The target is a DUF4336 domain-containing protein from Alphaproteobacteria, possibly one domain of a longer chain, and the binder is a nanobody of 126 residues. Nothing here is measured in a laboratory: structures and binding effects alike are computed predictions. Residues are numbered sequentially along each chain shown.

Target sequence: MTSFIPYAPLNVPKPFGEDIWIVDGPEIRMDFGPGSFPFPTRMTVVRVDGALWIHSPIAPDEALFDAIDRLGTVAWLVAPNSIHYWYVADWQERYPGARTAAVPGLDTKAKRPFRIDAWLGDAIDGWPEPVDTILVPGTTVTEAVFFHRPSRTVLLTDLIENFEPQRARSALTRSIIRLAGVAHLRGRTPPDMRLTFWPKRSAVRAAVEGILDWDCERVVMAHGLPYDSGGAAELRRALGWAV

Starting nanobody, the first reference: QVQLVESGGGLVQAGGSLRLSCAASGRTFSTSPMGWFRQAPGKEREIVGAIFPGGRSAYYADSVRGRVTISRDYAQNTVYLQMNSLKPEDTAVYYCAAINRTRAYTVGDESSYDYWGQGTQVTVSS

This is the structural model for those sequences.
Amino acid sequence: MTSFIPYAPLNVPKPFGEDIWIVDGPEIRMDFGPGSFPFPTRMTVVRVDGALWIHSPIAPDEALFDAIDRLGTVAWLVAPNSIHYWYVADWQERYPGARTAAVPGLDTKAKRPFRIDAWLGDAIDGWPEPVDTILVPGTTVTEAVFFHRPSRTVLLTDLIENFEPQRARSALTRSIIRLAGVAHLRGRTPPDMRLTFWPKRSAVRAAVEGILDWDCERVVMAHGLPYDSGGAAELRRALGWAV
Amino acid sequence: QVQLVESGGGLVQAGGSLRLSCAASGRTFSTSPMGWFRQAPGKEREIVGAIFPGGRSAYYADSVRGRVTISRDYAQNTVYLQMNSLKPEDTAVYYCAAINRTRAYTVGDESSYDYWGQGTQVTVSS
């Protein structure tokens, strides 16, 4: 039994906007100090002229691969921070022609090696025209944030978490979510992560100014309920600590 | 290719105002962040501020916040730096710069800027 009620169905591309889908994946457990914490997984798929750009690849699944193949040709695999890279190698094996973009430092930090063809932050030849990138620099975790212009969607990973407490099966997990202030309607940057940004706060402020400039409609994050509307206001509220 | 040409520099008295212009050419200008930098005599070049492609937000260095405003005119393909309450410490060569669209928008990092103007001198007399 999972720790969270899943966003069923899993491993199925779900339309989220123009040429953008979200795919909810199986829950995984991650080490968190003296124990582990369960996290639902999520992948985002963007299509540009028949080519697919895959953000935060989730665990491999044959039905998922079949569904992806029907959407288009996988051209890009993206590791947006040093946490959400785990399954990139599995997707490279399935899609050996795809190029992989990763945040700086993943070549030394990744516990599962994978090929890196481009560094997020550099000028990237062949990058999809409607996908803009901002790096939010951290001392422990740097996160690449993306904007998909046609759907006006901001793609986050861990920068904002927006858990629905009702989906947590235990009272302890619900209490942790509420105490950390990452509960939906008021999802935010986790407090421990905010502390890791403090030494680079000037660069983080510049990054958040850029994220707010996008004036997005939609927001997707790795954990919790996405915002399918009103995204600009939610980002201004949730990231206000940085400006 | 993006080409950047600054204008509007000159001599101004302390407490005065000055508006710099950066005329840009290239089809990708409207989708690129644009920055203003300055280099005072004997100092390293530093960011003054940057405007993002949407034109809704701008980043300003702490040393100039509240005294400068960056704006864009998309029809004229031009970016402006309005400077008010000028001080002798603002004396510098001012540069316009732009980031390649495919690069992450790291607007405070000088090394992220791929295109640079030749600069315009601003002198603030006491």

In the starting model, the nanobody sits on the target with two loops. CDR2 lies along the stretch from Ser202 to Asp215, with binder Phe52 against target Glu209, Gly210 and Asp213. CDR3 reaches the loop from Gly121 to Glu129 and the strand from Asp132 to Leu135. Between them, binder Tyr59 covers target Arg205 and Ala206, and framework Asp62 forms a salt bridge with Arg205. Each mutant below is compared with the reference, the best design so far.

What happens with the swap Tyr105→Gln in CDR3? Tyr105 packs against target Asp132 and Ile134, and its backbone pairs with that of Thr133.

Prediction: the mutant is expected to be a stronger binder, and it becomes the reference. Gln105 keeps the backbone pairing and the contact with Ile134 but gives up Asp132, while neighboring Ala104 now touches Gly121. These modest changes don't clearly explain the gain.

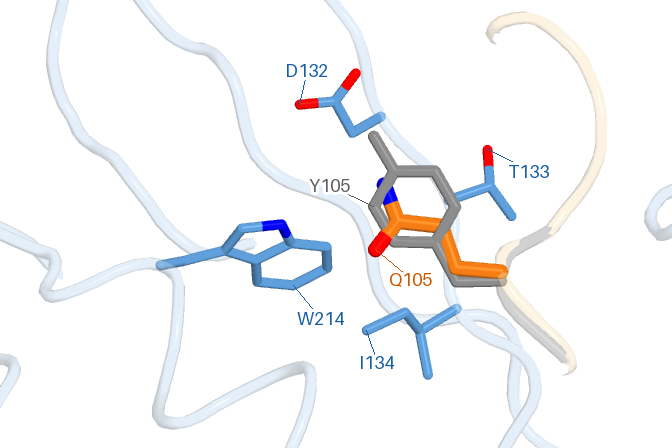
Tyr105→Gln near target Asp132, Thr133, Ile134 and Trp214, with the old side chain gray, the new one orange and the target blue. Here and below, any dashes link polar atoms that lie close in one sampled model; the text goes by what most predictions agree on, which may be fewer bonds.

What if three CDR2 swaps come together: Gly54→Asn, Arg56→Lys and Ser57→Arg? All three residues hydrogen-bond to target Asp213 through their backbones. Arg56 also packs on Asp213 and Asp215, and its side chain bonds to the backbone of Asp213; the Ser57 side chain bonds to the backbone of Glu209.

Prediction: the combined effect is positive, and this mutant is the new reference. The backbone bonds to Asp213 remain. Lys56 forms a salt bridge with Asp215, Arg57 forms one with Glu209, and the Asn54 side chain bonds to the backbones of Asp213 and Trp214. Positive charge probably suits this acidic patch, though the swaps aren't separated.

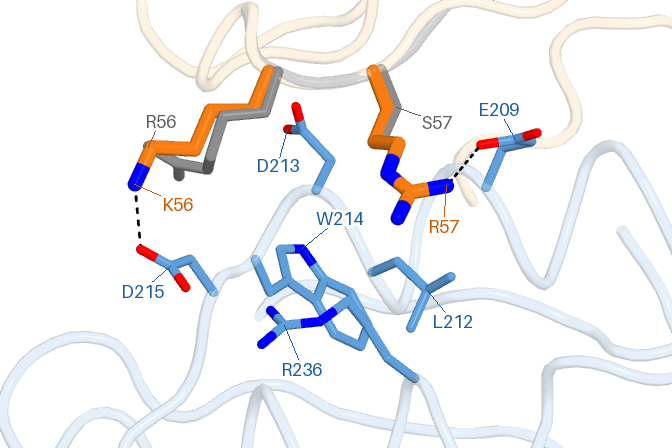
Ser57→Arg and Arg56→Lys near target Glu209, Leu212, Asp213, Trp214, Asp215 and Arg236.

Does Ser32→Asn in CDR1 matter? Ser32 has no steady contact with the target.

Prediction: binding is computed to be about the same, so the reference stays. Asn32 has no steady contact either, which probably explains why one small polar residue can replace another here.

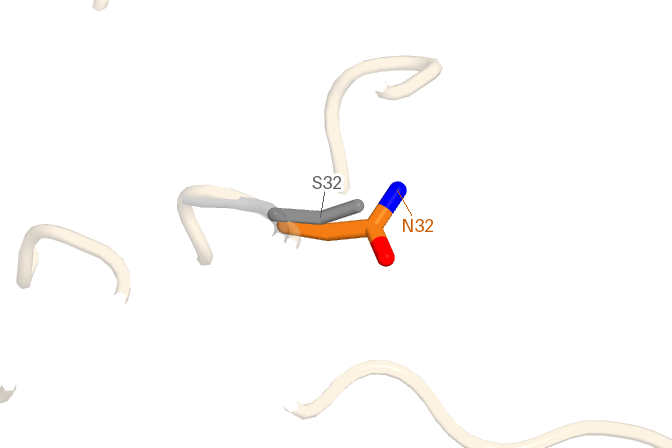
Ser32→Asn, with no target residue close enough to be drawn.

How does the reference take Gly55→Thr and Tyr59→Arg in CDR2 along with Thr102→Tyr in CDR3? Gly55 bonds to Asp213 through its backbone. Tyr59 hydrogen-bonds to Ser202 and packs on Arg205 and Ala206. Thr102 packs on Trp127, and its side chain bonds to the backbone of Ile124.

Prediction: the mutant is expected to be a much weaker binder and is not kept. The model finds no placement it can trust, so no new contacts can be read. One plausible factor is that Arg59 would bring positive charge towards target Arg205, but the three swaps can't be told apart.

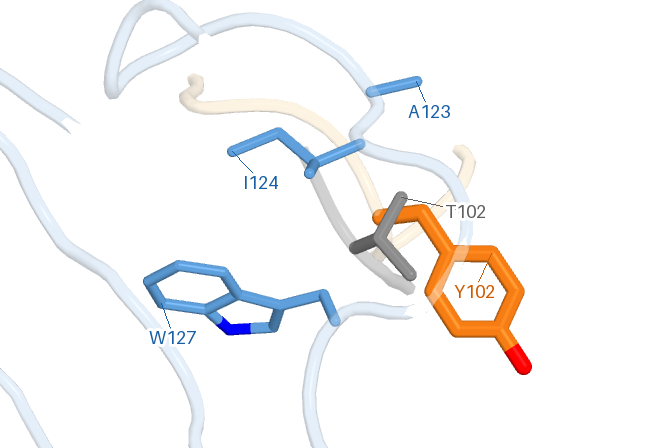
Thr102→Tyr, laid onto the earlier design's pose, near target Ala123, Ile124 and Trp127.

What does Phe52→Ser do on its own? Phe52, in CDR2, rests its ring against target Glu209, Gly210 and Asp213.

Prediction: the swap is computed to be highly unfavorable, and the reference stands. The binder no longer has a reliable modelled position. Serine is small and polar, so it probably can't replace the broad surface of the ring.

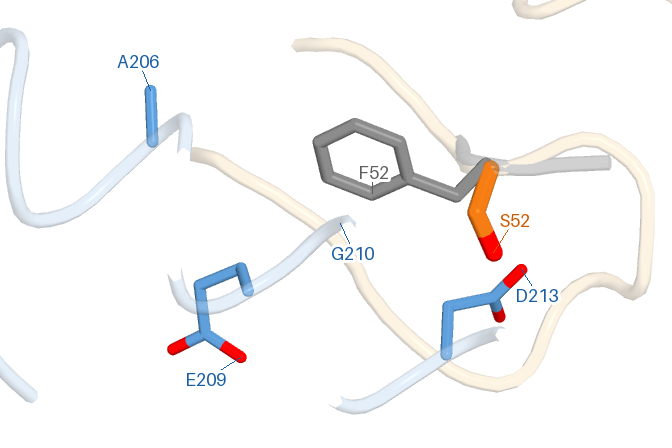
Phe52→Ser, laid onto the earlier design's pose, near target Ala206, Glu209, Gly210 and Asp213.

Can CDR3 accept Ala104→Arg? Ala104 packs on target Gly121, Thr133 and Leu135, and its backbone pairs with that of Gly121.

Prediction: the swap is predicted to impair binding severely, and it is dropped. The binder shifts, leaving Arg104 only grazing Gly121, Asp122 and Thr133. Arg101 lets go of Glu129 and moves to Ala123, Arg103 moves to Trp127, and Thr102 loses its bond to Ile124. Arginine is probably too large for alanine's place.

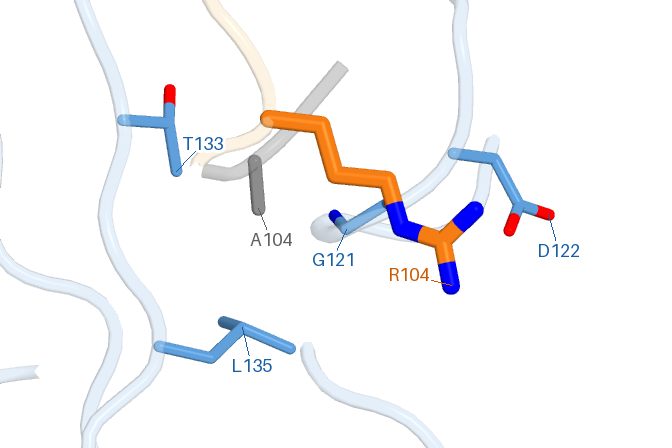
Ala104→Arg near target Gly121, Asp122, Thr133 and Leu135.

Suppose Thr31→Tyr in CDR1 joins Asn54→Asp and Tyr59→Leu in CDR2. Thr31 comes only lightly near target Arg149. Asn54 packs on Asp213 and bonds to it and to the backbone of Trp214, while Tyr59 covers Arg205 and Ala206 and bonds to Ser202.

Prediction: this mutant is predicted to bind far more weakly, and the reference is unchanged. The binder settles elsewhere on the target: Tyr31 packs on Tyr7, Ile22, Leu225 and Pro226 and bonds to Asp24, Asp54 touches Ala8, and Leu59 has no steady contact. Asp54 would put negative charge beside Asp213 at the original site, which may contribute, but the swaps aren't isolated.

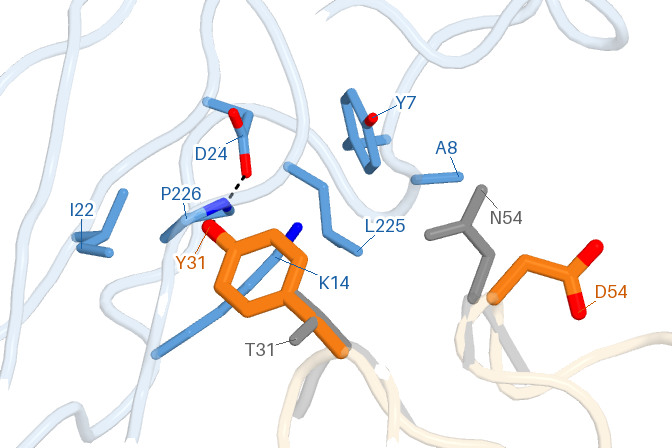
Thr31→Tyr and Asn54→Asp in the new pose, with the old binder laid onto it, near target Tyr7, Ala8, Lys14, Ile22, Asp24, Leu225 and Pro226.

Is Ala104→His easier to fit? The reference still has Ala104 packed on Gly121, Thr133 and Leu135, with its backbone paired to Gly121.

Prediction: the effect is negative, and the swap is not carried forward. The His104 side chain bonds to the backbone of Gly121 and packs there, but the backbone pairing and the contacts with Thr133 and Leu135 go. Farther off, Tyr59 loses its bond to Ser202, Asn54 its packing on Asp213, and Arg101 its packing on Glu129. The larger side chain probably disturbs a close fit.

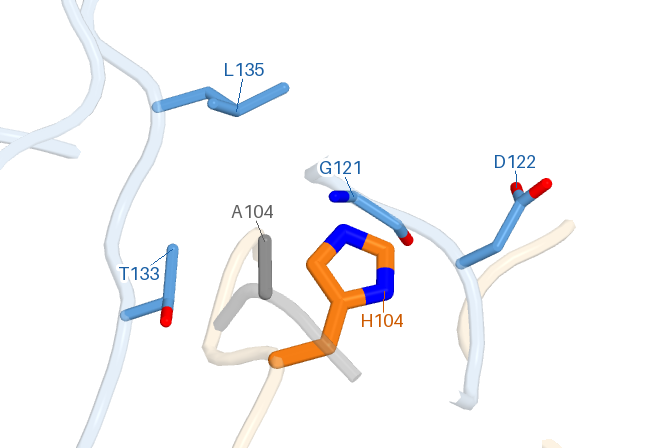
Ala104→His near target Gly121, Asp122, Thr133 and Leu135.

What about gentler-looking changes made together: Phe52→Leu and Arg57→Lys in CDR2, with Ala104→Gly in CDR3? Phe52 packs on Glu209, Gly210 and Asp213. Arg57 has its salt bridge with Glu209, packs on Leu212 and Asp213, and bonds to Asp213 through its backbone. Ala104 sits against Gly121, Thr133 and Leu135.

Prediction: the mutant is expected to be a far weaker binder, so the reference remains. Its modelled position is too uncertain to show what replaces the old contacts. Leucine lacks the aromatic ring of Phe52, a possible factor, but the blame can't be divided among the swaps.

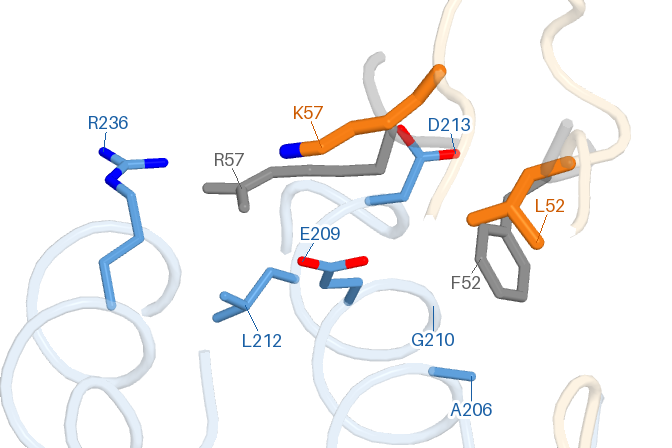
Arg57→Lys and Phe52→Leu near target Ala206, Glu209, Gly210, Leu212, Asp213 and Arg236.

Would a large aromatic residue serve in CDR3 with Arg103→Trp? Arg103 packs on target Asp122 and Ala123.

Prediction: the swap is computed to be unfavorable and is set aside. Trp103 keeps Ala123 but loses Asp122. Nearby, Arg101 loses its hold on Glu129, and Thr102 its bond to Ile124. Tryptophan has no positive charge to offer Asp122, a likely part of the cost.

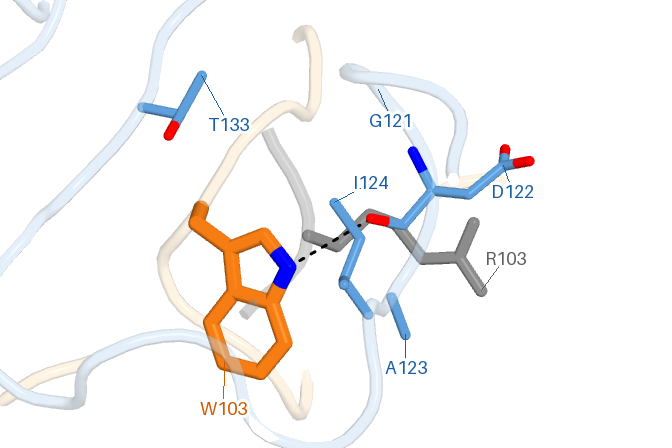
Arg103→Trp near target Gly121, Asp122, Ala123, Ile124 and Thr133.

What follows from Tyr59→Phe in CDR2 with Arg101→His and Arg103→Lys in CDR3? Tyr59 bonds to Ser202 and packs on Arg205 and Ala206. Arg101 packs on Glu129 and bonds to its backbone, and Arg103 lies against Asp122 and Ala123.

Prediction: almost no net change in binding is expected, and the reference stays. Phe59 keeps the packing without the bond to Ser202, Lys103 keeps both of its contacts, and His101 has no steady contact. Keeping the ring at 59 and the positive charge at 103 probably helps, though a small gain and a small loss could also cancel.

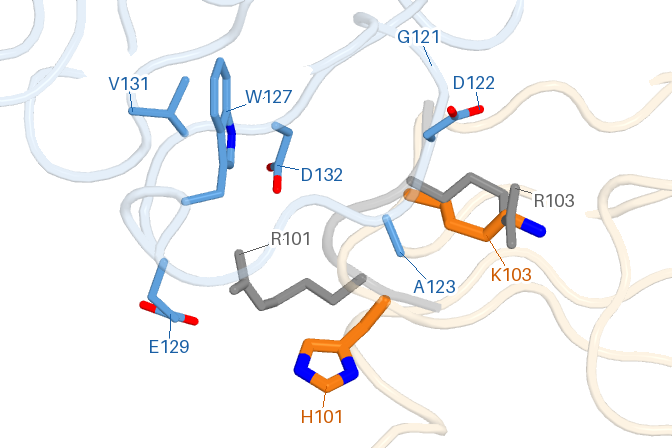
Arg103→Lys and Arg101→His near target Gly121, Asp122, Ala123, Trp127, Glu129, Val131 and Asp132.

Where do three CDR3 swaps lead: Asn100→Arg, Thr102→Ser and Gly108→Val? Asn100 only brushes Ala123. Thr102 packs on Trp127 and bonds to the backbone of Ile124. Gly108 has no steady contact.

Prediction: the mutant is predicted to bind more tightly and becomes the reference. Arg100 now packs on Ala123 and Val108 on Ala203, while Ser102 keeps the bond to Ile124 but not the packing on Trp127. The added contacts at 100 and 108 may outweigh that loss, but no single swap can claim the gain.

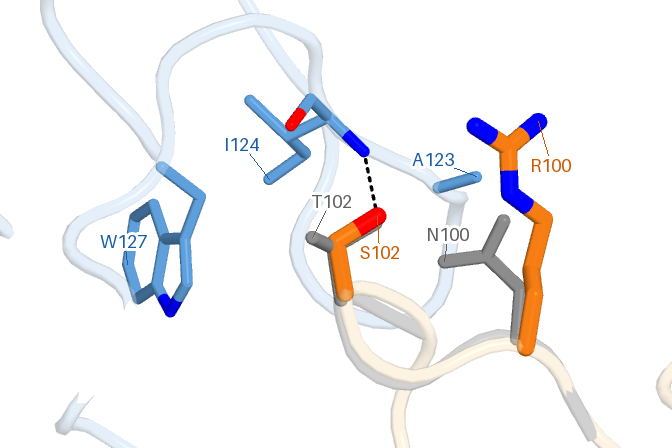
Thr102→Ser and Asn100→Arg near target Ala123, Ile124 and Trp127.

How does this reference respond to Phe52→Ser and Lys56→Arg in CDR2 plus Ala104→Met in CDR3? Phe52 packs on Glu209, Gly210 and Asp213. Lys56 has its salt bridge with Asp215 and a backbone bond to Asp213. Ala104 packs on Gly121 and Thr133 and pairs with the Gly121 backbone.

Prediction: binding is predicted to be badly impaired, and the mutant is rejected. No dependable placement emerges. Phe52→Ser alone has the same large effect in the earlier reference, so it probably suffices here; the other two swaps can't be judged.

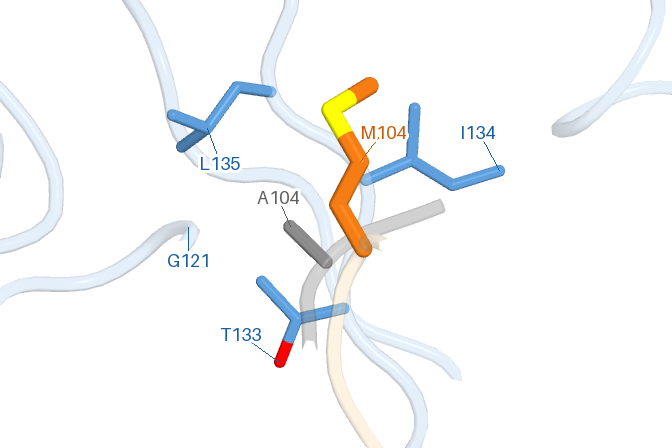
Ala104→Met near target Gly121, Thr133, Ile134 and Leu135.

Can Tyr59→Asp hold its place in CDR2? Tyr59 bonds to Ser202 and packs on Arg205 and Ala206.

Prediction: the mutant is expected to be a much weaker binder, and the reference is kept. The model can't place it with confidence. Aspartate is small and has no ring, so it probably can't cover Arg205 and Ala206, even though its charge is opposite to arginine's.

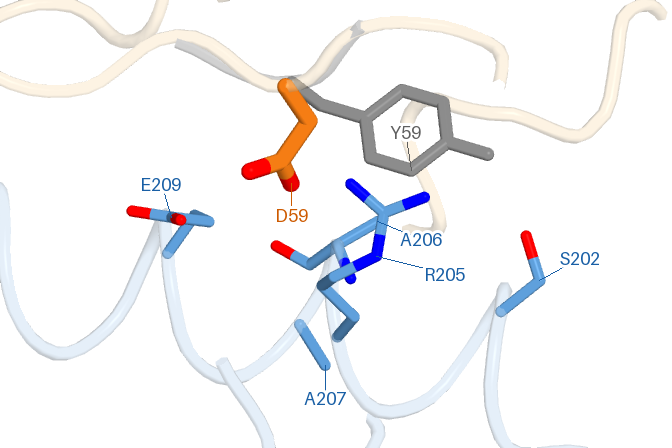
Tyr59→Asp, laid onto the earlier design's pose, near target Ser202, Arg205, Ala206, Ala207 and Glu209.

The best design is therefore the mutant with Arg100, Ser102 and Val108, which also carries Asn54, Lys56, Arg57 and Gln105. It is predicted to bind far better than the starting nanobody.

Best design: QVQLVESGGGLVQAGGSLRLSCAASGRTFSTSPMGWFRQAPGKEREIVGAIFPNGKRAYYADSVRGRVTISRDYAQNTVYLQMNSLKPEDTAVYYCAAIRRSRAQTVVDESSYDYWGQGTQVTVSS

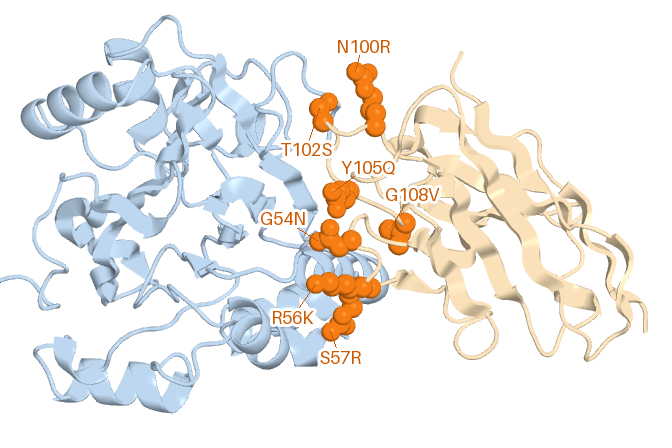
The whole final complex, with the target pale blue, the binder pale orange and the side chains that differ from the start shown as orange spheres.

What does this target want from a binder? The predictions favor an aromatic ring at binder position 52, against Glu209, Gly210 and Asp213; serine there is computed to be very costly. Position 59 also favors a ring over Arg205 and Ala206: phenylalanine appears tolerable in a combination, while aspartate fares badly alone. Positions 56 and 57 seem to suit positive side chains facing Asp215 and Glu209, with asparagine at 54 beside Asp213, although these gains arrive together. Position 104 favors small alanine, since histidine and arginine both do worse alone. Position 103 favors a positive residue near Asp122 over tryptophan. Glutamine at 105 is a predicted gain without a clear cause, and arginine at 100, serine at 102 and valine at 108 are supported only as a group. What to avoid, then, is losing the rings at 52 and 59 or crowding position 104.